# Side-chain substitutions in a nanobody against a DUF6869 domain

The nanobody covers a mostly helical surface on a DUF6869 domain-containing protein from the PVC group. Aromatic and aliphatic side chains lie there among acidic ones, with loop residues alongside. The starting design meets this surface mainly through CDR1 and CDR3.

Target sequence: MENANQIKKVSTLVDAWFAGEHTMFDSCTEEPEIAWQAILEISQRDLTDEQRALLAGGPLETLLSWHGGSFIDRVVDEAKRSPRFRHLLGGVWRQDMPEEIWERIIKLRKDVW

Starting nanobody: QVQLVESGGGLVQAGGSLRLSCAVSGRTFTFKASGWFRQAPGKEREFVATIFTGDGTTLYADSVKGRFTISRDTAKNMVFLQMNSLKIEDTALYYCAVGHYNVRPYYNPGKFYDYWGQGTQVTVSS

Folding the sequences together gives this model.
Amino acid sequence: MENANQIKKVSTLVDAWFAGEHTMFDSCTEEPEIAWQAILEISQRDLTDEQRALLAGGPLETLLSWHGGSFIDRVVDEAKRSPRFRHLLGGVWRQDMPEEIWERIIKLRKDVW
Amino acid sequence: QVQLVESGGGLVQAGGSLRLSCAVSGRTFTFKASGWFRQAPGKEREFVATIFTGDGTTLYADSVKGRFTISRDTAKNMVFLQMNSLKIEDTALYYCAVGHYNVRPYYNPGKFYDYWGQGTQVTVSS
């Protein structure tokens, strides 16, 4: 029941994203576990170059800026597992990330785009 | 909830200068980009300049490079556009915009801005 509720929240965010709604940013700051799962699912879809740039420079960057310490290990693991996710990191910029988080991201990504 | 109010427009002779201001209010804590756009009558709205909140990187349309300067005052939530060496072709309604996206590889980022002001008119006379 609780698991089903979280799956529904993630699905709602993903659907809203592809519909062009920009509602994920509150989740990136307030419900980061839900936002992380949505970002992962979106990253695995067939994205246009524009959608990829929006995902990287929007929700993913915001999540790492606010909650990088909680997610950096998972980001590293996913980037090692998924070349598509590793490529996505090339669109993430430091913003106000702590140096230790940013250093791990730049060592991991291959291309900056 | 989020409001943008432009000011500083007006009539100016070619070669002159104007400084546009944009006051941003409401929930601003996740905005990553602030920009200026303009629209002349009968034309599509075009990108003018963007400044990114994190590192202050700026981007300019080729038509305004070297003449216009975008800046911000983060403490006051203000965005500015200093326009020098104005040309008749700069005549337009100028819009301030802010957005949640840091999309630096793209030249015309208008679709990446979430909130827009009502605009301030700039008219350049010969």
């Amino acid at each position: 029941m609780e698991n089903a509720n979280q799956i529904k929240k993630v699905s709602t965010l993903v659907d809203a994203w592809f519909a062009g709604e920009h509602t994920m940013f509150d989740s990136c700051t307030e419900e980061p576990e839900i936002a992380w799962q949505a970002i992962l699912e979106i990253s695995q879809r067939d994205l246009t170059d524009e959608q990829r740039a929006l995902l990287a420079g929007g929700p993913l960057e915001t999540l790492l800026s606010w909650h990088g310490g909680s997610f950096i290990d998972r980001v590293v693991d996913e980037a090692k597992r998924s070349p598509r996710f590793r490529h996505l990191l090339g669109g993430v910029w430091r913003q106000d990330m702590p140096e230790e988080i940013w250093e791990r991201i730049i060592k991991l990504r291959k291309d900056v785009w | 909830q989020v409001q943008l109010v432009e000011s500083g427009g007006g009539l100016v002779q070619a070669g002159g200068s104007l400084r546009l201001s944009c006051a941003v209010s409401g929930r601003t804590f996740t905005f990553k980009a602030s920009g200026w756009f303009r629209q002349a009558p009968g034309k599509e709205r075009e990108f003018v300049a963007t400044i990114f909140t994190g590192d202050g990187t700026t981007l300019y349309a080729d038509s305004v490079k070297g003449r216009f300067t975008i800046s911000r005052d983060t403490a006051k939530n203000m965005v500015f556009l200093q326009m020098n060496s104005l040309k008749i072709e700069d005549t337009a309604l100028y819009y301030c915009a802010v957005g949640h996206y840091n999309v630096r590889p793209y030249y015309n980022p208008g679709k990446f801005y979430d909130y827009w002001g009502q605009g301030t008119q700039v008219t350049v006379s010969s």

All structures and binding outcomes here come from computation, not experiment. Residues are numbered sequentially along each chain rather than by an antibody scheme. Each round alters the parent sequence, the best nanobody up to that point, and is compared with it.

## Round 1: D114Y

Binder D114, in CDR3, rests against target H22. Should it become tyrosine, recognition of the target is predicted to deteriorate. The variant cannot be placed reliably, so its contacts offer no explanation.

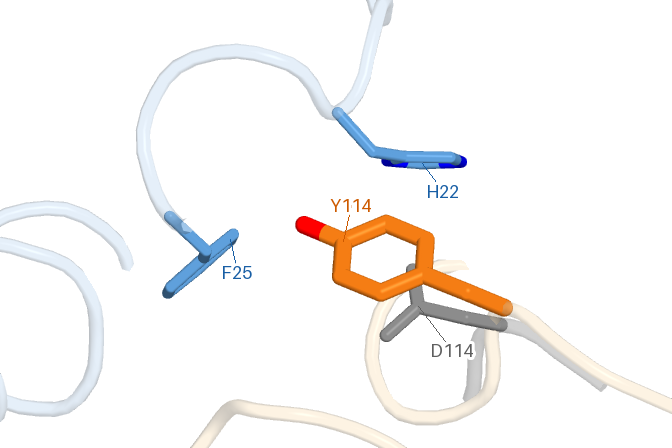
D114Y is shown near target H22 and F25, with the old side chain in gray, the new one in orange and target residues in blue. Dashes in these pictures mark polar contacts in a single prediction; only those that persist from model to model count as bonds in the text.

## Round 2: P105L

CDR3 residue P105 only grazes target W113. In silico, the P105L variant's affinity improves, and it becomes the parent sequence. Leucine packs against W113, probably because its longer hydrocarbon side chain reaches the indole ring. Binder H100 and Y115 also gain contact with target H22, while binder N102 stops packing against target G57.

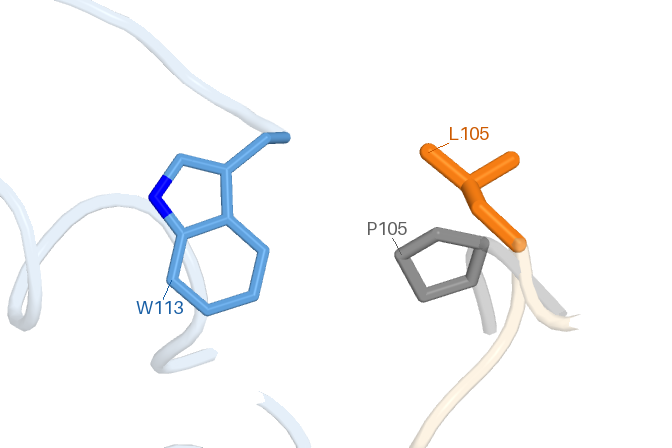
P105L is shown beside target W113.

## Round 3: P109Q

P109, also in CDR3, has no consistent contact with the target. With P109Q, the modelled association seems to improve, and the substitution is kept. Glutamine merely brushes target E50, too little to explain the gain.

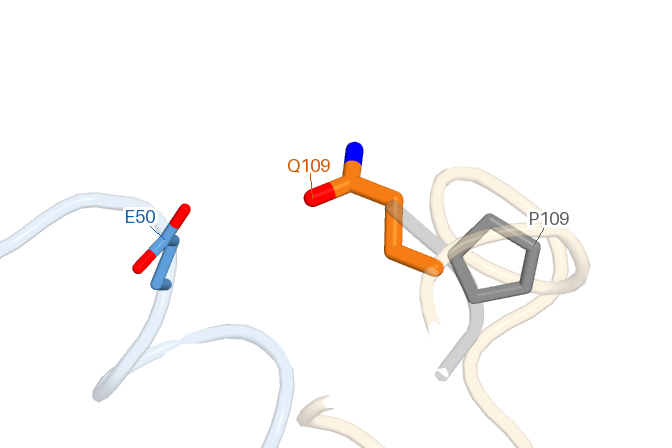
P109Q is shown near target E50.

## Round 4: R27H+N102F+V103F+Y115S

In CDR1, R27 forms salt bridges with target D26 and E30. In CDR3, N102 hydrogen-bonds to target E61 and the G57 backbone, V103 lies against target A53 and L54, and Y115 meets target H22. The variant is predicted to bind far worse, and no dependable complex emerges. Lost polar bonds and added bulk are plausible causes, but no single substitution can be blamed.

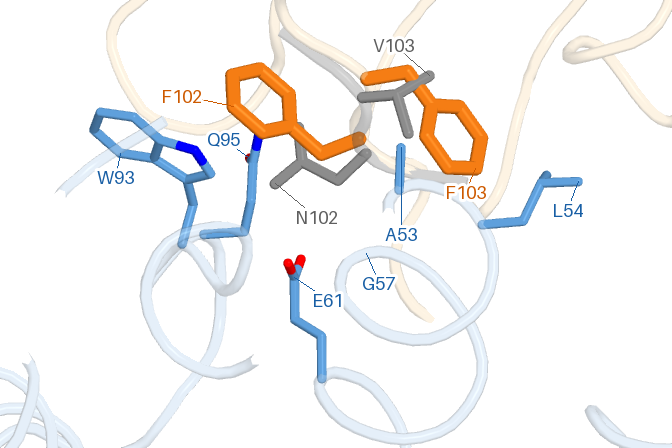
N102F and V103F are shown with target A53, L54, G57, E61, W93 and Q95.

## Round 5: R27H+Y106F

Binder R27 pairs with target D26 and E30, while Y106 in CDR3 sits against target E50 and A53. The computed result of R27H+Y106F is poorer binding. F106 keeps the tyrosine's contacts, but H27 has no steady partner, and the binder loses packing at target T62 and H22. The shorter, largely neutral histidine is the likelier cause, although it is not tested alone.

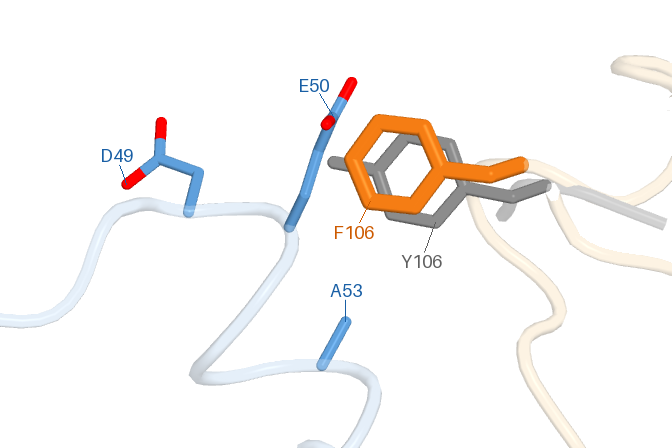
Y106F is shown with target D49, E50 and A53.

## Round 6: D114N

Binder D114 lies against target H22, and asparagine removes its charge at nearly constant size. The predicted effect on binding is a large reduction. N114 hardly reaches H22, and the binder's H100 also loses that contact. Binder T30 leaves target T62, and R27 loses its salt bridge to target E30, suggesting a wider shift in fit.

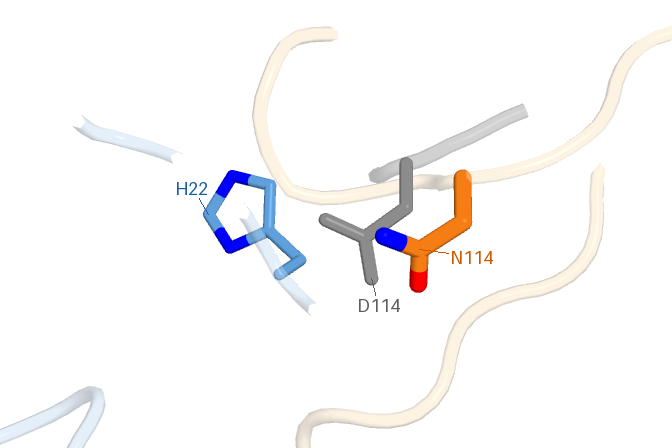
D114N is shown beside target H22.

## Round 7: T30F+F31L+G99S+H100L

In CDR1, T30 contacts target F25 and T62; in CDR3, H100 contacts target H22 and F25. Binder F31 and G99 have no regular partners. When all four are replaced, recognition is expected to improve, and the variant becomes the parent sequence.

F30 adds packing with target T29, L100 keeps the histidine's partners, and L31 and S99 stay out of contact. Binder Y101 trades a hydrogen bond with target W17 for one with H22, while the R27 salt bridge to target E30 and K32 packing against target T62 disappear. Better nonpolar coverage of target F25 may account for the gain, but the credit belongs to the set.

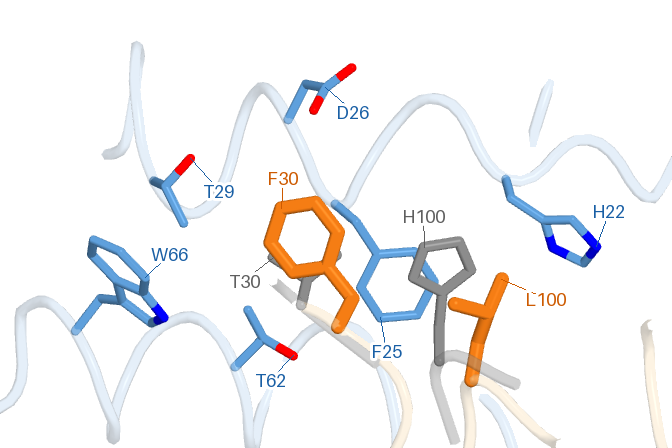
T30F and H100L are shown with target H22, F25, D26, T29, T62 and W66.

## Round 8: K32Y+G54A

K32 in CDR1 forms a salt bridge with target E61 and hydrogen-bonds to target T62 and the backbone of G57 and G58. The backbone of G54, in CDR2, bonds to target Q95. Computed affinity falls far below that of the parent sequence, and the variant's position on the target is uncertain. Tyrosine cannot supply lysine's charge, and alanine may restrict the CDR2 backbone; either could contribute.

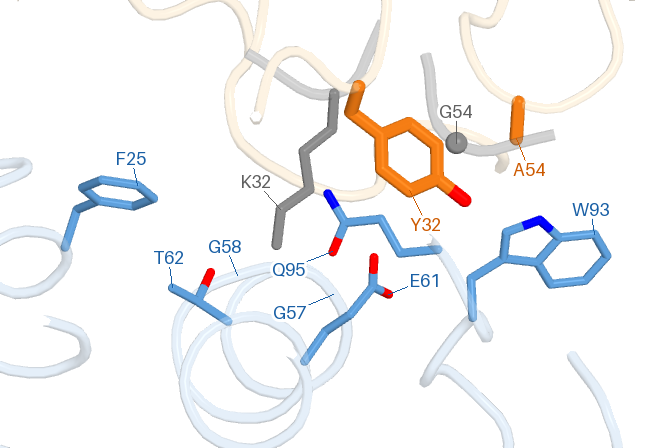
K32Y and G54A are shown with target G57, G58, E61, T62 and Q95.

## Round 9: F30K+G54H+Y101T+R104I

Binder F30 covers target F25, T29 and T62, and binder G54 bonds to target Q95. In CDR3, Y101 spans target H22, F25, L54 and G58, while R104 lies against target W93. With these substitutions, the modelled association seems to deteriorate sharply.

K30 finds a salt bridge with target D96, and H54 still engages Q95. However, T101 misses H22 and F25, I104 scarcely meets W93, and binder V103 leaves target A53 and L54. The new contacts probably cannot offset so much lost packing.

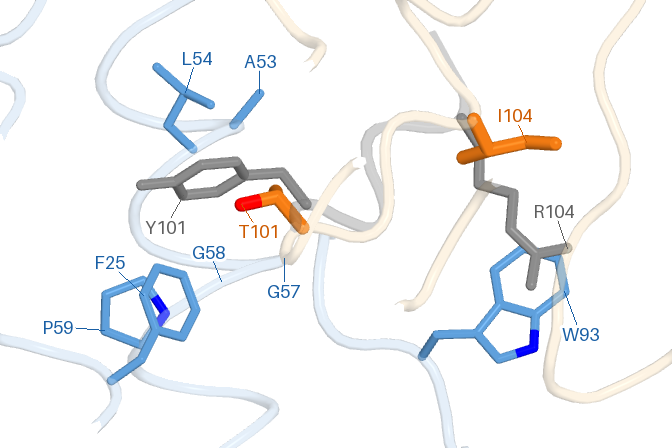
Y101T and R104I are shown with target F25, A53, L54, G57, G58 and W93.

## Round 10: F112M

F112 in CDR3 rests on target E50 and L54. The F112M variant is predicted to bind worse. Methionine reaches the same residues, but binder Y101 loses its hydrogen bond and packing with target H22. A rigid ring may support the loop better than a flexible chain does.

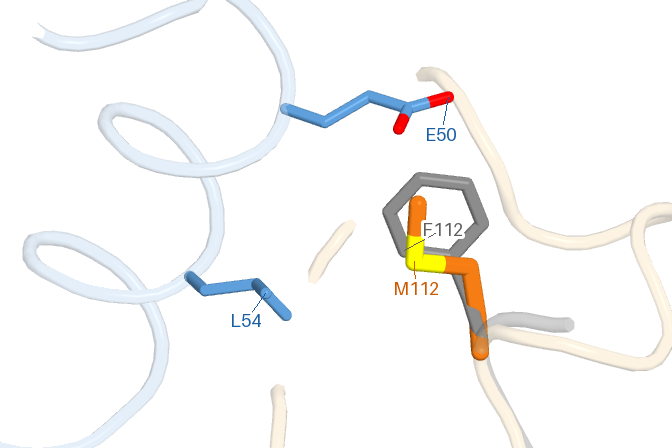
F112M is shown with target E50 and L54.

## Round 11: L100T

Binder L100 touches target H22 and F25. The prediction for L100T is poorer binding. Threonine retains only F25 and is probably too short to span both rings, as histidine and leucine can.

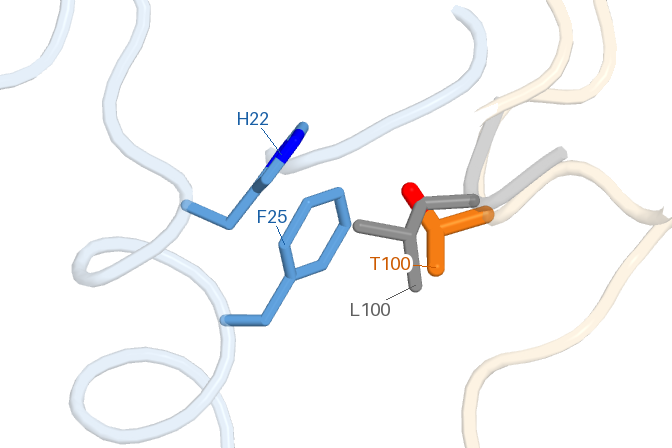
L100T is shown with target H22 and F25.

## Round 12: N102Y

Binder N102 bonds backbone to backbone with target G57, hydrogen-bonds to target E61 and touches target W93. N102Y reduces computed binding. Tyrosine keeps the backbone bond and packs against target W93 and Q95, but gives up E61. Binder K32 also loses its bonds to the target's G57 and G58 backbone. A compact amide appears to suit this polar site better than a large ring.

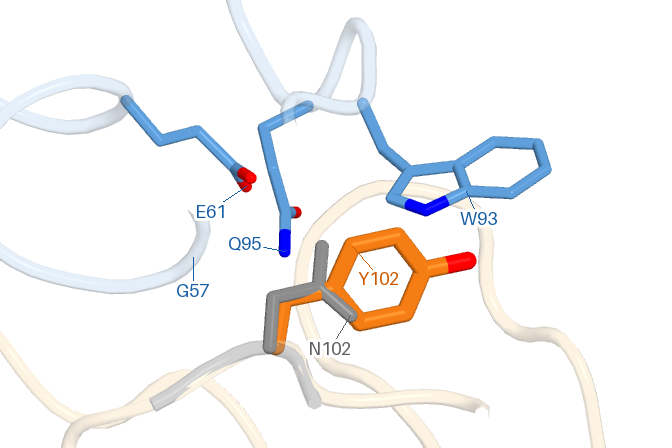
N102Y is shown with target G57, E61, W93 and Q95.

## Round 13: T53G+R104L

T53 in CDR2 is at the limit of contact with target Q95, and binder R104 packs against target W93. Should both be replaced, recognition is predicted to deteriorate greatly. The new residues keep those partners, yet hydrogen bonds vanish from binder K32 to target G57 and G58, and from binder Y101 to target H22. Either substitution might unsettle the loops.

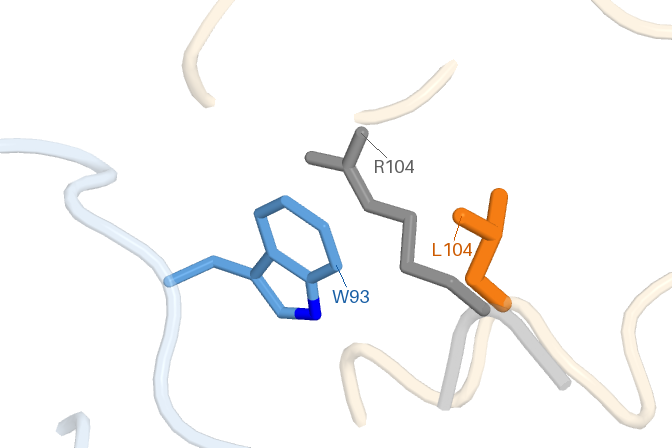
R104L is shown beside target W93.

## Round 14: R104W

Here R104, the binder's partner for target W93, changes alone. In silico, affinity declines steeply. Tryptophan still meets W93, and binder D55 joins it, but binder F30 loses target T62 and Y101 loses target H22. Arginine may offer a cation–π interaction with the indole, along with a charge suited to this acidic target. Tryptophan, leucine and isoleucine provide neither.

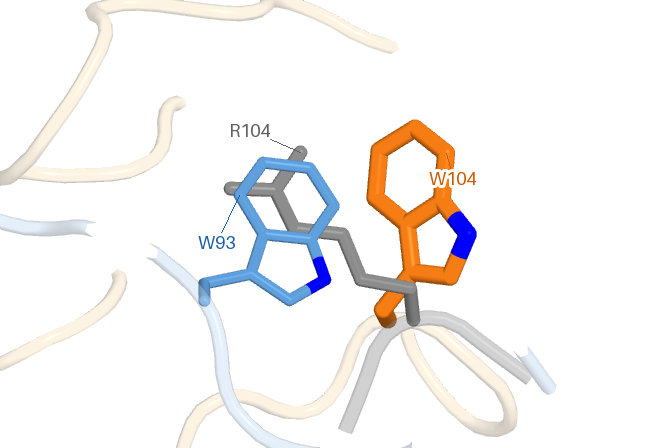
R104W is shown beside target W93.

## Round 15: V103L

Binder V103 sits against target A53 and L54. With V103L, the modelled association seems to hold, and the parent sequence is unchanged. Leucine makes the same contacts, suggesting that either aliphatic side chain covers this patch adequately.

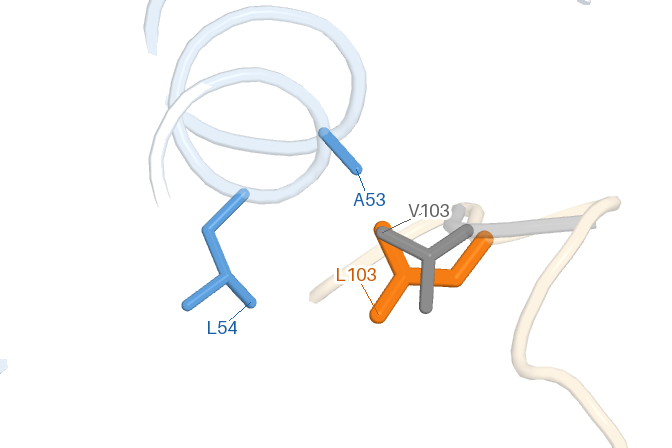
V103L is shown with target A53 and L54.

## Round 16: F112Y

Binder F112 contacts target E50 and L54, and tyrosine adds a hydroxyl to its ring. The variant is expected to bind worse. Y112 keeps both contacts and hydrogen-bonds to E50, while binder K32 loses its bond to target G57. The new bond may not repay the cost of taking two polar groups out of water.

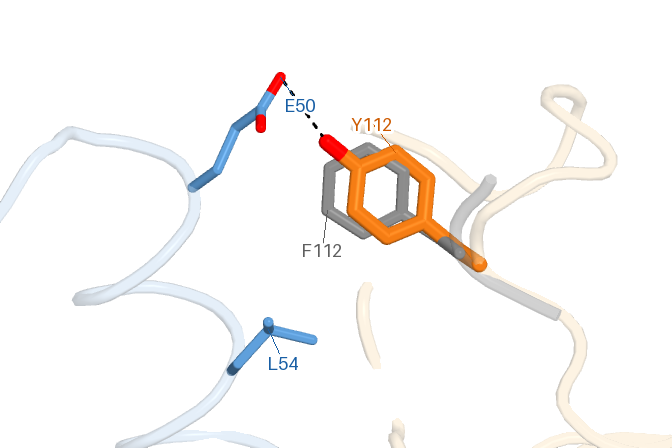
F112Y is shown with target E50 and L54.

## Round 17: Y101E

Binder Y101 hydrogen-bonds to target H22 and packs against target H22, F25, L54 and G58. The computed outcome of Y101E is poorer binding. Glutamate keeps the last three partners but loses H22, as threonine does in round 9. Its charge is also likely to be unfavorable on this largely nonpolar patch.

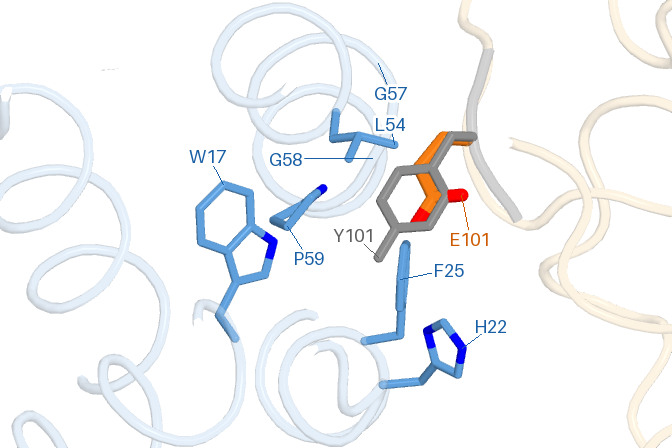
Y101E is shown with target W17, H22, F25, L54, G57 and G58.

## Round 18: A33M+D114N

A33 in CDR1 has no lasting target contact, and binder D114 now only skims target H22. Together the substitutions improve predicted binding, and both are kept. N114 hydrogen-bonds to H22, while M33 stays off the target. Binder K32 loses its bonds to target G57 and G58 and its packing against E61.

D114N alone is predicted to be far worse in round 6, so its effect appears to depend on context. M33, the round 7 substitutions or both may position the amide differently.

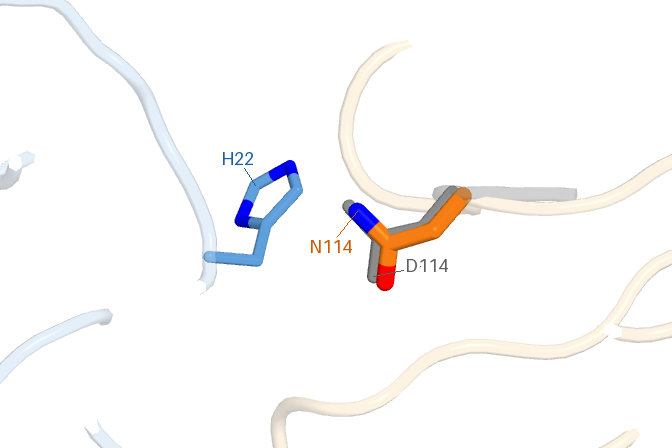
D114N is shown beside target H22.

## Round 19: F29Y

F29 in CDR1 lies against target W66. The F29Y variant is predicted to bind about as well, and the parent sequence stands. Tyrosine makes only marginal contact with W66, which suggests that this peripheral packing contributes little.

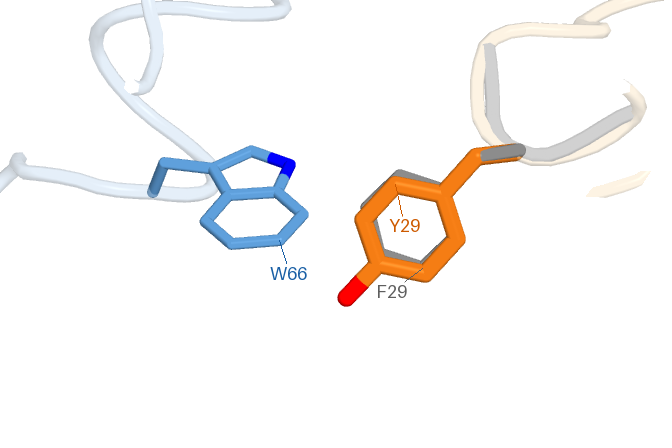
F29Y is shown beside target W66.

## The resulting design

The best design, from round 18, carries T30F+F31L+A33M+G99S+H100L+P105L+P109Q+D114N. Its interface is modelled with confidence, and its predicted binding is far better than that of the starting nanobody.

Final nanobody: QVQLVESGGGLVQAGGSLRLSCAVSGRTFFLKMSGWFRQAPGKEREFVATIFTGDGTTLYADSVKGRFTISRDTAKNMVFLQMNSLKIEDTALYYCAVSLYNVRLYYNQGKFYNYWGQGTQVTVSS

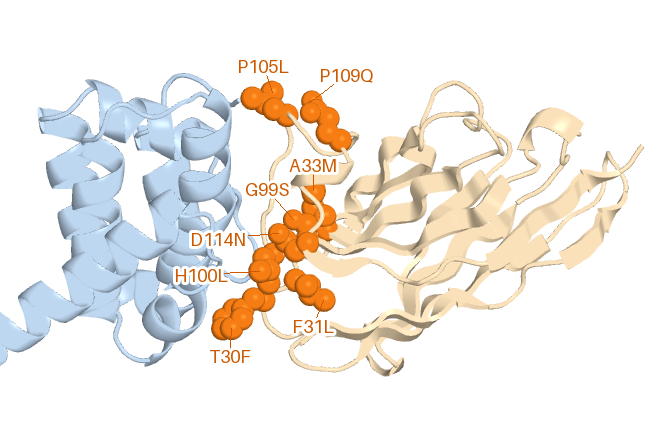
The final complex is shown with the target in pale blue, the binder in pale orange and side chains that differ from the start as orange spheres.

## What the predictions favor

The predictions favor broad nonpolar coverage around target H22 and F25, supplied by binder F30, L100 and Y101. Position 100 needs enough reach for both rings, and tyrosine at 101 combines packing with a hydrogen bond. Elsewhere on the binder, they favor leucine at 105 against target W113, valine or leucine at 103 against target A53 and L54, and phenylalanine at 112 against target E50 and L54.

The preferred polar residues are binder N102, for target G57 and E61, and R104, for target W93. Binder R27 and K32 also appear worth keeping, although each is replaced only in combination. Asparagine at 114 and glutamine at 109 belong to the best design, the former favored only in its later context.

The changes to avoid are a shorter side chain at 100, an acid at 101, a bulky ring at 102 or 114, loss of arginine at 104, and methionine or tyrosine at 112. A substitution that keeps its local contacts, or even adds a hydrogen bond, can still lower predicted binding, often with contacts lost elsewhere in the interface.